Engineer: What is the target?

Analyst: It is a head-tail adaptor protein, or possibly one domain of it.

Engineer: Our binder is a 90-residue minibinder.

Target sequence: MDAGKLDTRVEVRRLTKTADTYGGYTSTTATASTIWAYKRETSGDISQENGKRRRELDIELIVRQKTADTILNTDLLKIENVSGEYRINGKFESDYKYFTTIKATKID

Starting binder: SIKEMIKEMKKAIKEYIQILKENEDDEDNEEAIAILKFALVILDRYEKKGADIKRVKMLVEFIKDMADDLDNELMKELVKELKKILKKYQ

Where does it sit?

Analyst: Its second and third helices cover the target's W36, Y38, I62 and F99, flanked by the N-terminal stretch through D7, the basic R64 and K66, and the Y96 to Y98 loop. All structures and binding effects here come from prediction, not laboratory measurement.

Engineer: What do K49E and M66E do to the starting binder?

Analyst: Predicted affinity is higher, so this mutant becomes the template. On helix 3, M66 only rests against the target's R64, whereas E66 adds a salt bridge. On helix 2, K49 lies against the target's M1 and A3, while E49 just grazes M1 and D2. The new charge pair is the likelier cause, though neither edit is isolated.

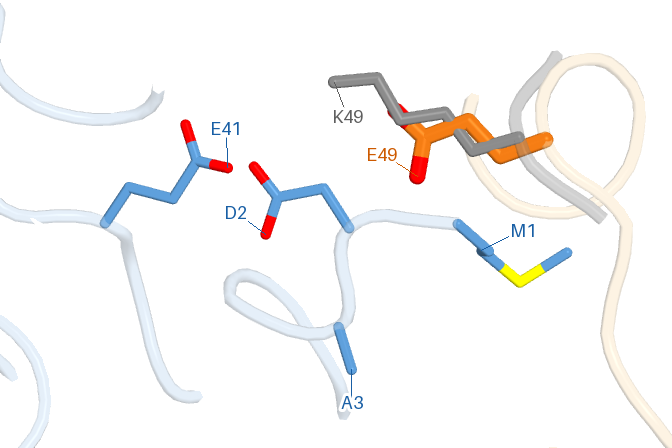
K49E near the target's M1, D2 and A3, with the old side chain gray, the new one orange and target residues blue. Dashes in these pictures mark polar contacts in a single prediction; the discussion ignores those that don't recur across predictions.

Engineer: What about K54E with E66D?

Analyst: They lower predicted affinity. Position 54 on helix 3 loses a faint touch on the target's N81, and the shorter D66 still pairs with the target's R64. The contacts don't clearly explain the drop.

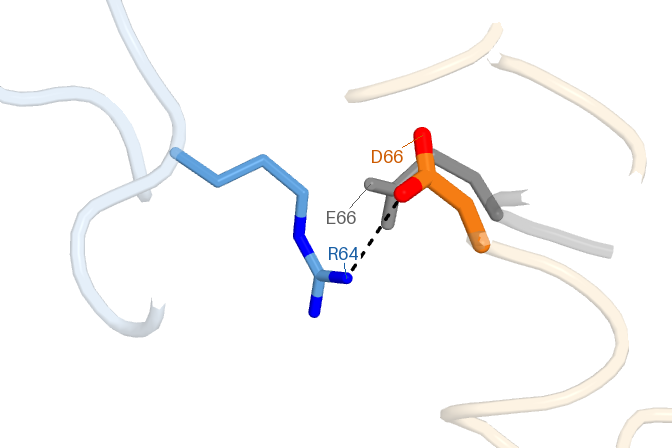
E66D beside the target's R64.

Engineer: And E31A with E49V?

Analyst: Predicted affinity is much lower. E31, on helix 2, forms a salt bridge with the target's R64 and leans on its Y98; alanine keeps only the Y98 contact. V49 gives up very little, so the missing charge is the main suspect.

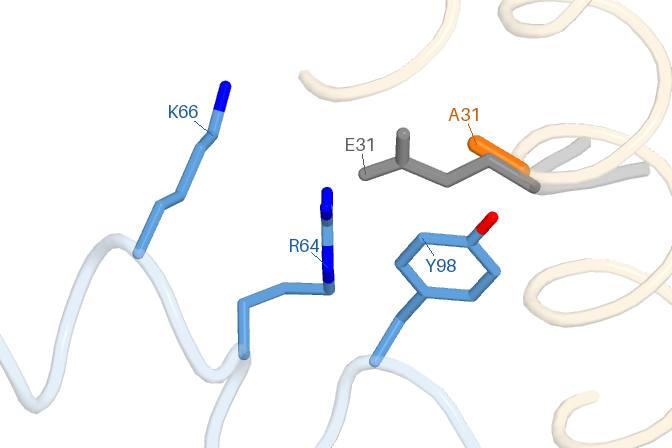
E31A with the target's R64, K66 and Y98.

Engineer: Suppose the edits are E31Y and E49R.

Analyst: That mutant has far lower predicted affinity. The model cannot place the binder reliably, so there are no new contacts to read. Tyrosine cannot reproduce E31's charge pairing with the target's R64, which may contribute.

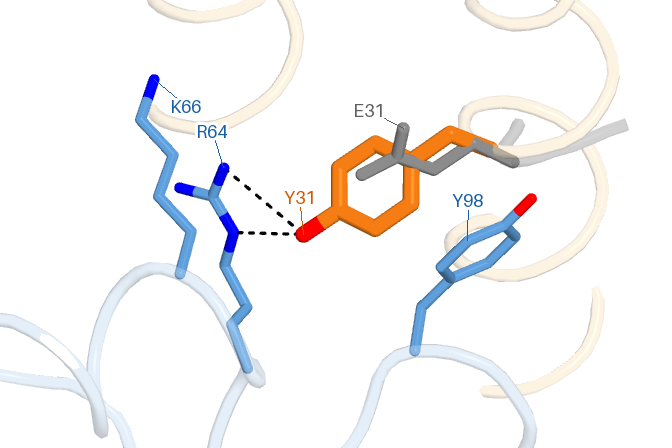
E31Y alongside the target's R64, K66 and Y98.

Engineer: How do D69N and L70Y fare?

Analyst: Predicted affinity is about the same, and the template stays. On helix 3, N69 loses the salt bridge to the target's K66, while Y70 lies against that lysine and hydrogen-bonds to it, where leucine hardly reaches. One contact may compensate for the other.

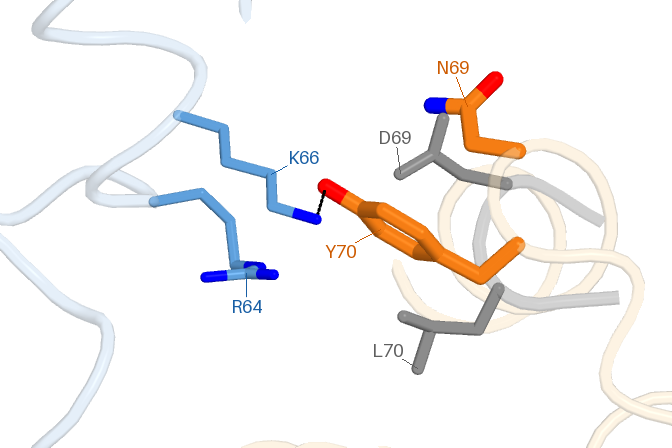
L70Y and D69N near the target's R64 and K66.

Engineer: What happens with E49A and R55Y?

Analyst: Predicted affinity is higher, and both edits enter the template. On helix 3, R55 only brushes the target's L6 and D7, but Y55 settles against its K5 and D7. The binder's Y46 also gains contact with that L6, while A49 stays marginal. A flat ring may suit this stretch better than a flexible arginine, though removing E49's charge could also help.

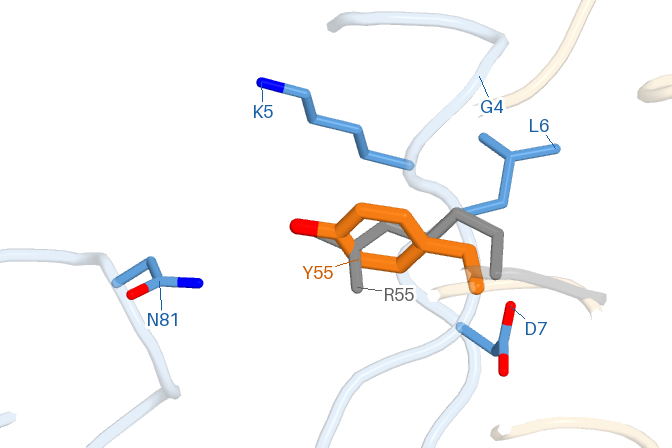
R55Y beside the target's K5, L6 and D7.

Engineer: What do E31V and A34F give?

Analyst: A much lower predicted affinity. F34, on helix 2, extends alanine's contact with the target's Y98 to K97, but V31 cannot pair with the target's R64. The binder's Y46 also loses contact with the target's L6 and a hydrogen bond to D7, suggesting a shifted fit.

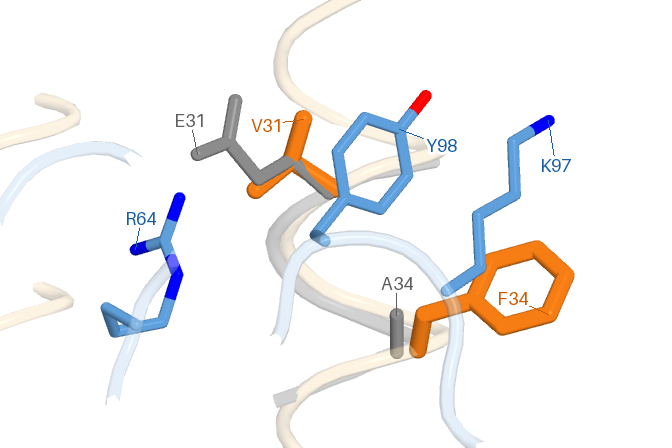
A34F and E31V with the target's R64, K97 and Y98.

Engineer: And F38H together with Y55F?

Analyst: Predicted affinity is far lower, with no dependable binding arrangement. In the template, F38 on helix 2 nestles among the target's W36, Y38, I62, Y96 and F99. A smaller, polar histidine probably suits that hydrophobic patch poorly, although Y55 loses its hydroxyl at the same time.

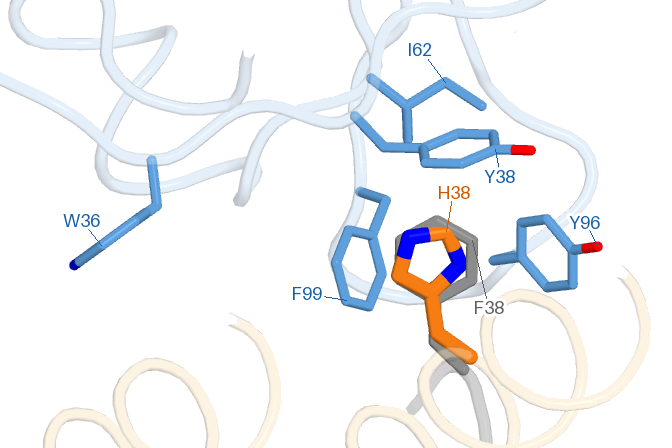
F38H among the target's W36, Y38, I62, Y96 and F99.

Engineer: How about E31K and L59S?

Analyst: They give far lower predicted affinity. K31 still touches the target's Y98, but puts a positive charge where glutamate pairs with the target's R64. On helix 3, S59 hydrogen-bonds to the target's D7 but gives up leucine's contact with its W36. Either loss could matter.

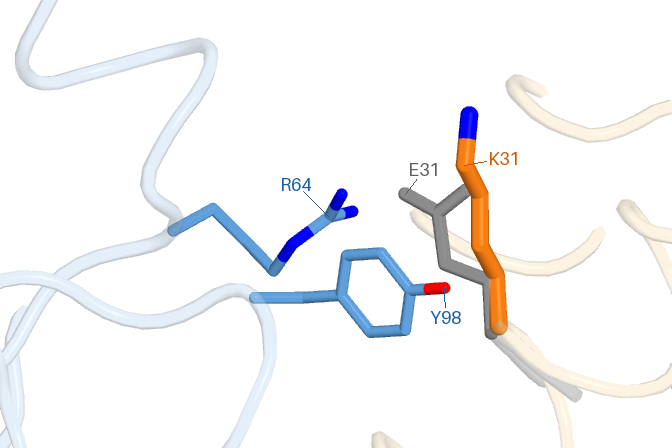
E31K near the target's R64 and Y98.

Engineer: What comes of E31Q and I35L?

Analyst: For that pair, predicted affinity is much lower. Q31 reduces the salt bridge with the target's R64 to a neutral hydrogen bond. One turn along, I35 sits against the target's R64 and F99, which leucine scarcely reaches. Both charge and side-chain shape may count here.

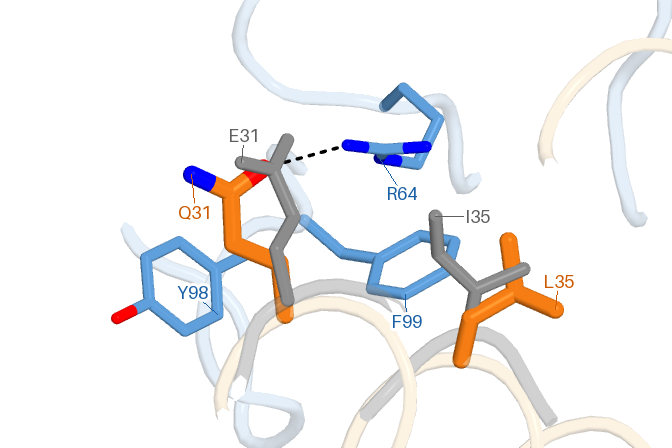
E31Q and I35L with the target's R64, Y98 and F99.

Engineer: What if the edits are Y46L and Y55L?

Analyst: Predicted affinity ends up far lower. Y46, on helix 2, covers the target's A3, G4 and L6, and hydrogen-bonds to the L6 and D7 backbone and the D7 side chain. Y55 lies on the target's K5 and D7. Both leucines touch only L6, having neither a broad ring nor a hydroxyl.

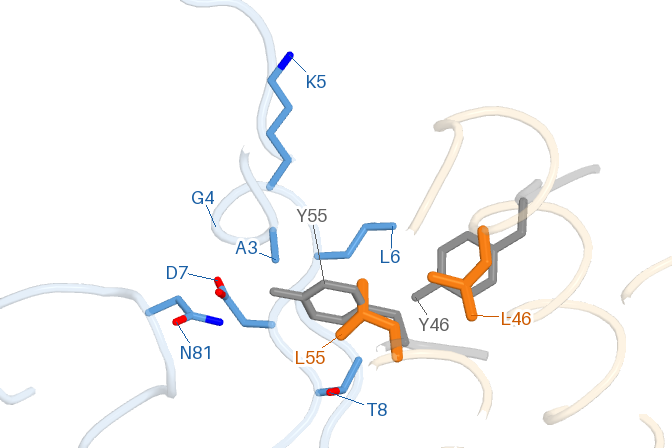
Y46L and Y55L along the target's A3 to T8.

Engineer: And E30N with E66Q?

Analyst: Their predicted affinity is much lower. E30, on helix 2, pairs with the target's K97 and hydrogen-bonds to its Y98; N30 just skims Y98. Q66 replaces salt bridges to the target's R64 and K66 with a hydrogen bond to R64. Losing two acids against this basic surface is the likely cost.

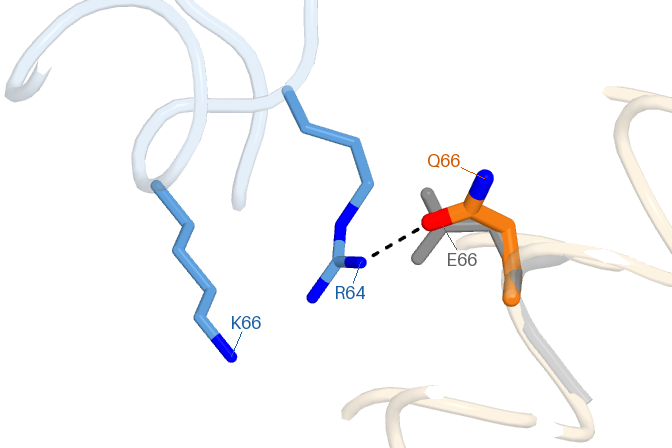
E66Q beside the target's R64 and K66.

Engineer: Where do A34I and Y55F leave us?

Analyst: With predicted affinity essentially unchanged, so the template is kept. I34 reaches the target's K97 as well as Y98, and F55 moves from the target's K5 and D7 to its M1 and L6. The hydroxyl at 55 looks dispensable, which points toward F38H as the trouble in the earlier pairing.

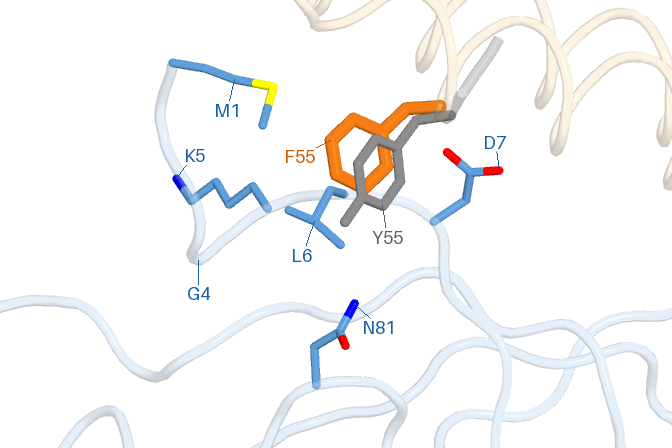
Y55F near the target's M1, K5, L6 and D7.

Engineer: What is the effect of Y46F and A51Q?

Analyst: Predicted affinity is far lower. F46 loses all of tyrosine's hydrogen bonds and only grazes the target's L6. Q51, in the loop between the helices, loses just a slight touch on the target's G4. I infer that the hydroxyl at 46 anchors the target's N-terminal stretch.

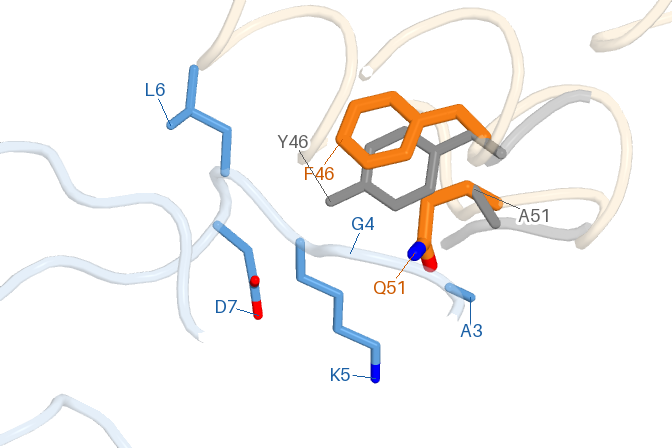
Y46F and A51Q alongside the target's A3 to D7.

Engineer: How do V41M and R45W compare?

Analyst: This mutant is lower in predicted affinity. On helix 2, M41 meets the target's Y96 more fully than valine does. W45 keeps arginine's contact with the target's L6 but not its hydrogen bond to the target's Y38. The binder's F38 and I42 also leave the target's W36, perhaps outweighing the gains.

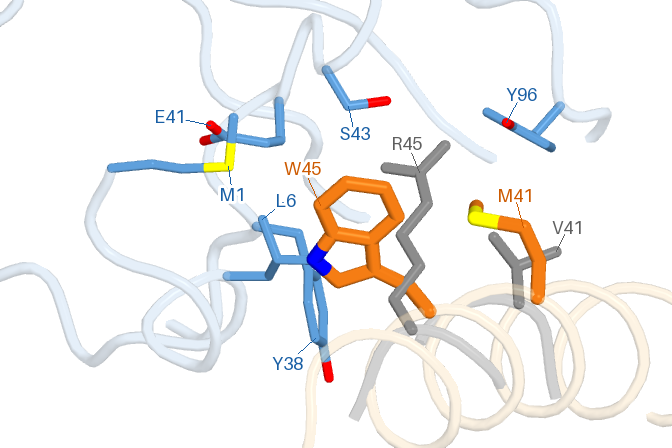
R45W and V41M with the target's L6, Y38 and Y96.

Engineer: What about Y55Q and F62Y?

Analyst: Predicted affinity comes out much lower. Q55 trades ring packing for hydrogen bonds to the target's D7. F62, on helix 3, touches the target's W36, R64 and F99, while Y62 keeps only W36. The added hydroxyl may fit badly in that tight spot.

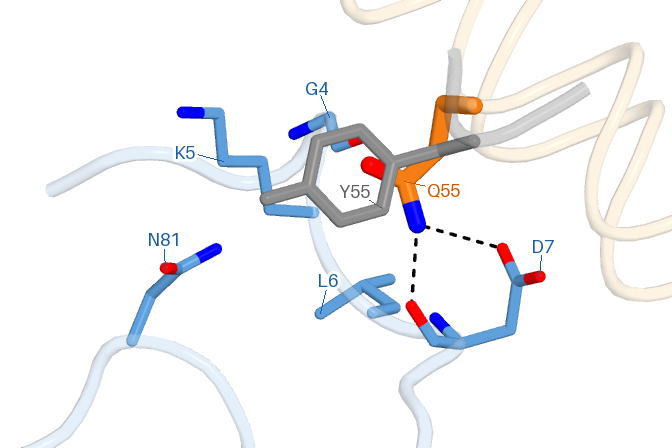
Y55Q beside the target's K5, L6 and D7.

Engineer: And F38Y plus R45I?

Analyst: Together they give far lower predicted affinity. The new tyrosine keeps most of phenylalanine's neighbours but loses the target's W36, as does the binder's I42. I45 cannot hydrogen-bond to the target's Y38. The R45W mutant shows similar shifts, so position 45 may share responsibility.

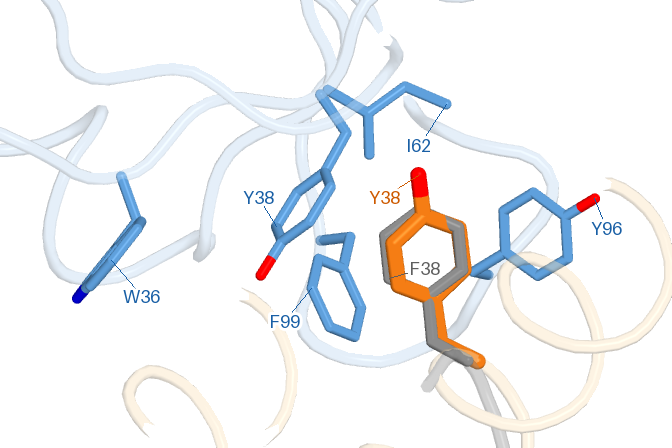
F38Y among the target's W36, Y38, I62, Y96 and F99.

Engineer: What follows from I35T and F62L?

Analyst: Much lower predicted affinity, and the model finds no convincing placement. In the template, both residues press on the target's R64 and F99, with F62 also on its W36. Smaller side chains, one of them polar, probably leave that area underfilled.

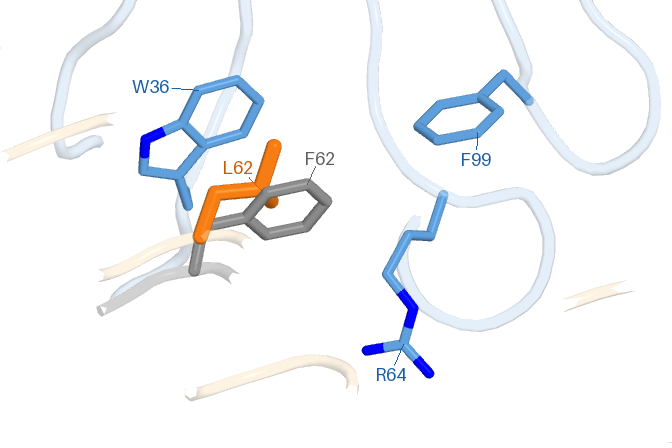
F62L near the target's W36, R64 and F99.

Engineer: How do F62Y and E66M do?

Analyst: Predicted affinity is far lower. Y62 again keeps only the target's W36, and M66 touches the target's R64 without salt bridges to it or K66. The binder's D69 picks up a bridge to R64, apparently too little to compensate.

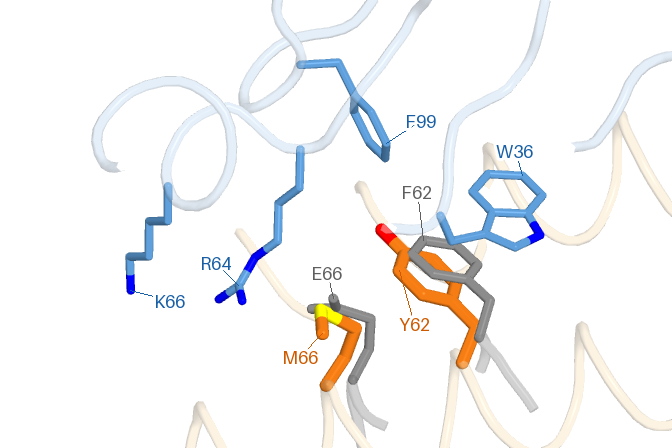
F62Y and E66M with the target's W36, R64, K66 and F99.

Engineer: Which design is best overall?

Analyst: The template carrying K49A, R55Y and M66E relative to the start. Its predicted affinity is far higher than the starting binder's, and its interface is modelled with confidence.

Final binder: SIKEMIKEMKKAIKEYIQILKENEDDEDNEEAIAILKFALVILDRYEKAGADIKYVKMLVEFIKDEADDLDNELMKELVKELKKILKKYQ

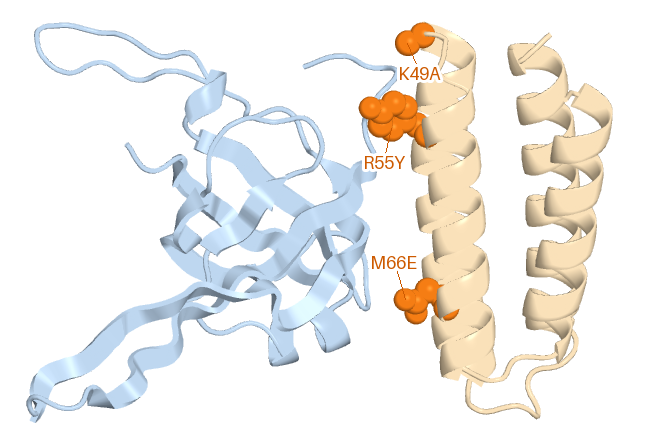
The final complex, with the target pale blue, the binder pale orange and side chains that differ from the start as orange spheres.

Engineer: So what does this target want from a binder?

Analyst: Paired edits make single-position credit tentative, but the predictions favor a hydrophobic centre with acids along one side. The binder's F38 and F62, supported by I35, I42 and L59, cover the target's patch around W36 and F99. Glutamates at 30, 31 and 66 meet the target's K97, R64 and K66. At the target's N-terminal stretch, the predictions favor tyrosine at 46 for its hydrogen bonds and an aromatic ring at 55, with R45 nearby bonding to the target's Y38.

They disfavor neutralizing those glutamates or reversing the charge at 31, shrinking the central side chains or making them polar, and removing the hydroxyl at 46. Extra contacts at the rim do not appear to repay such losses.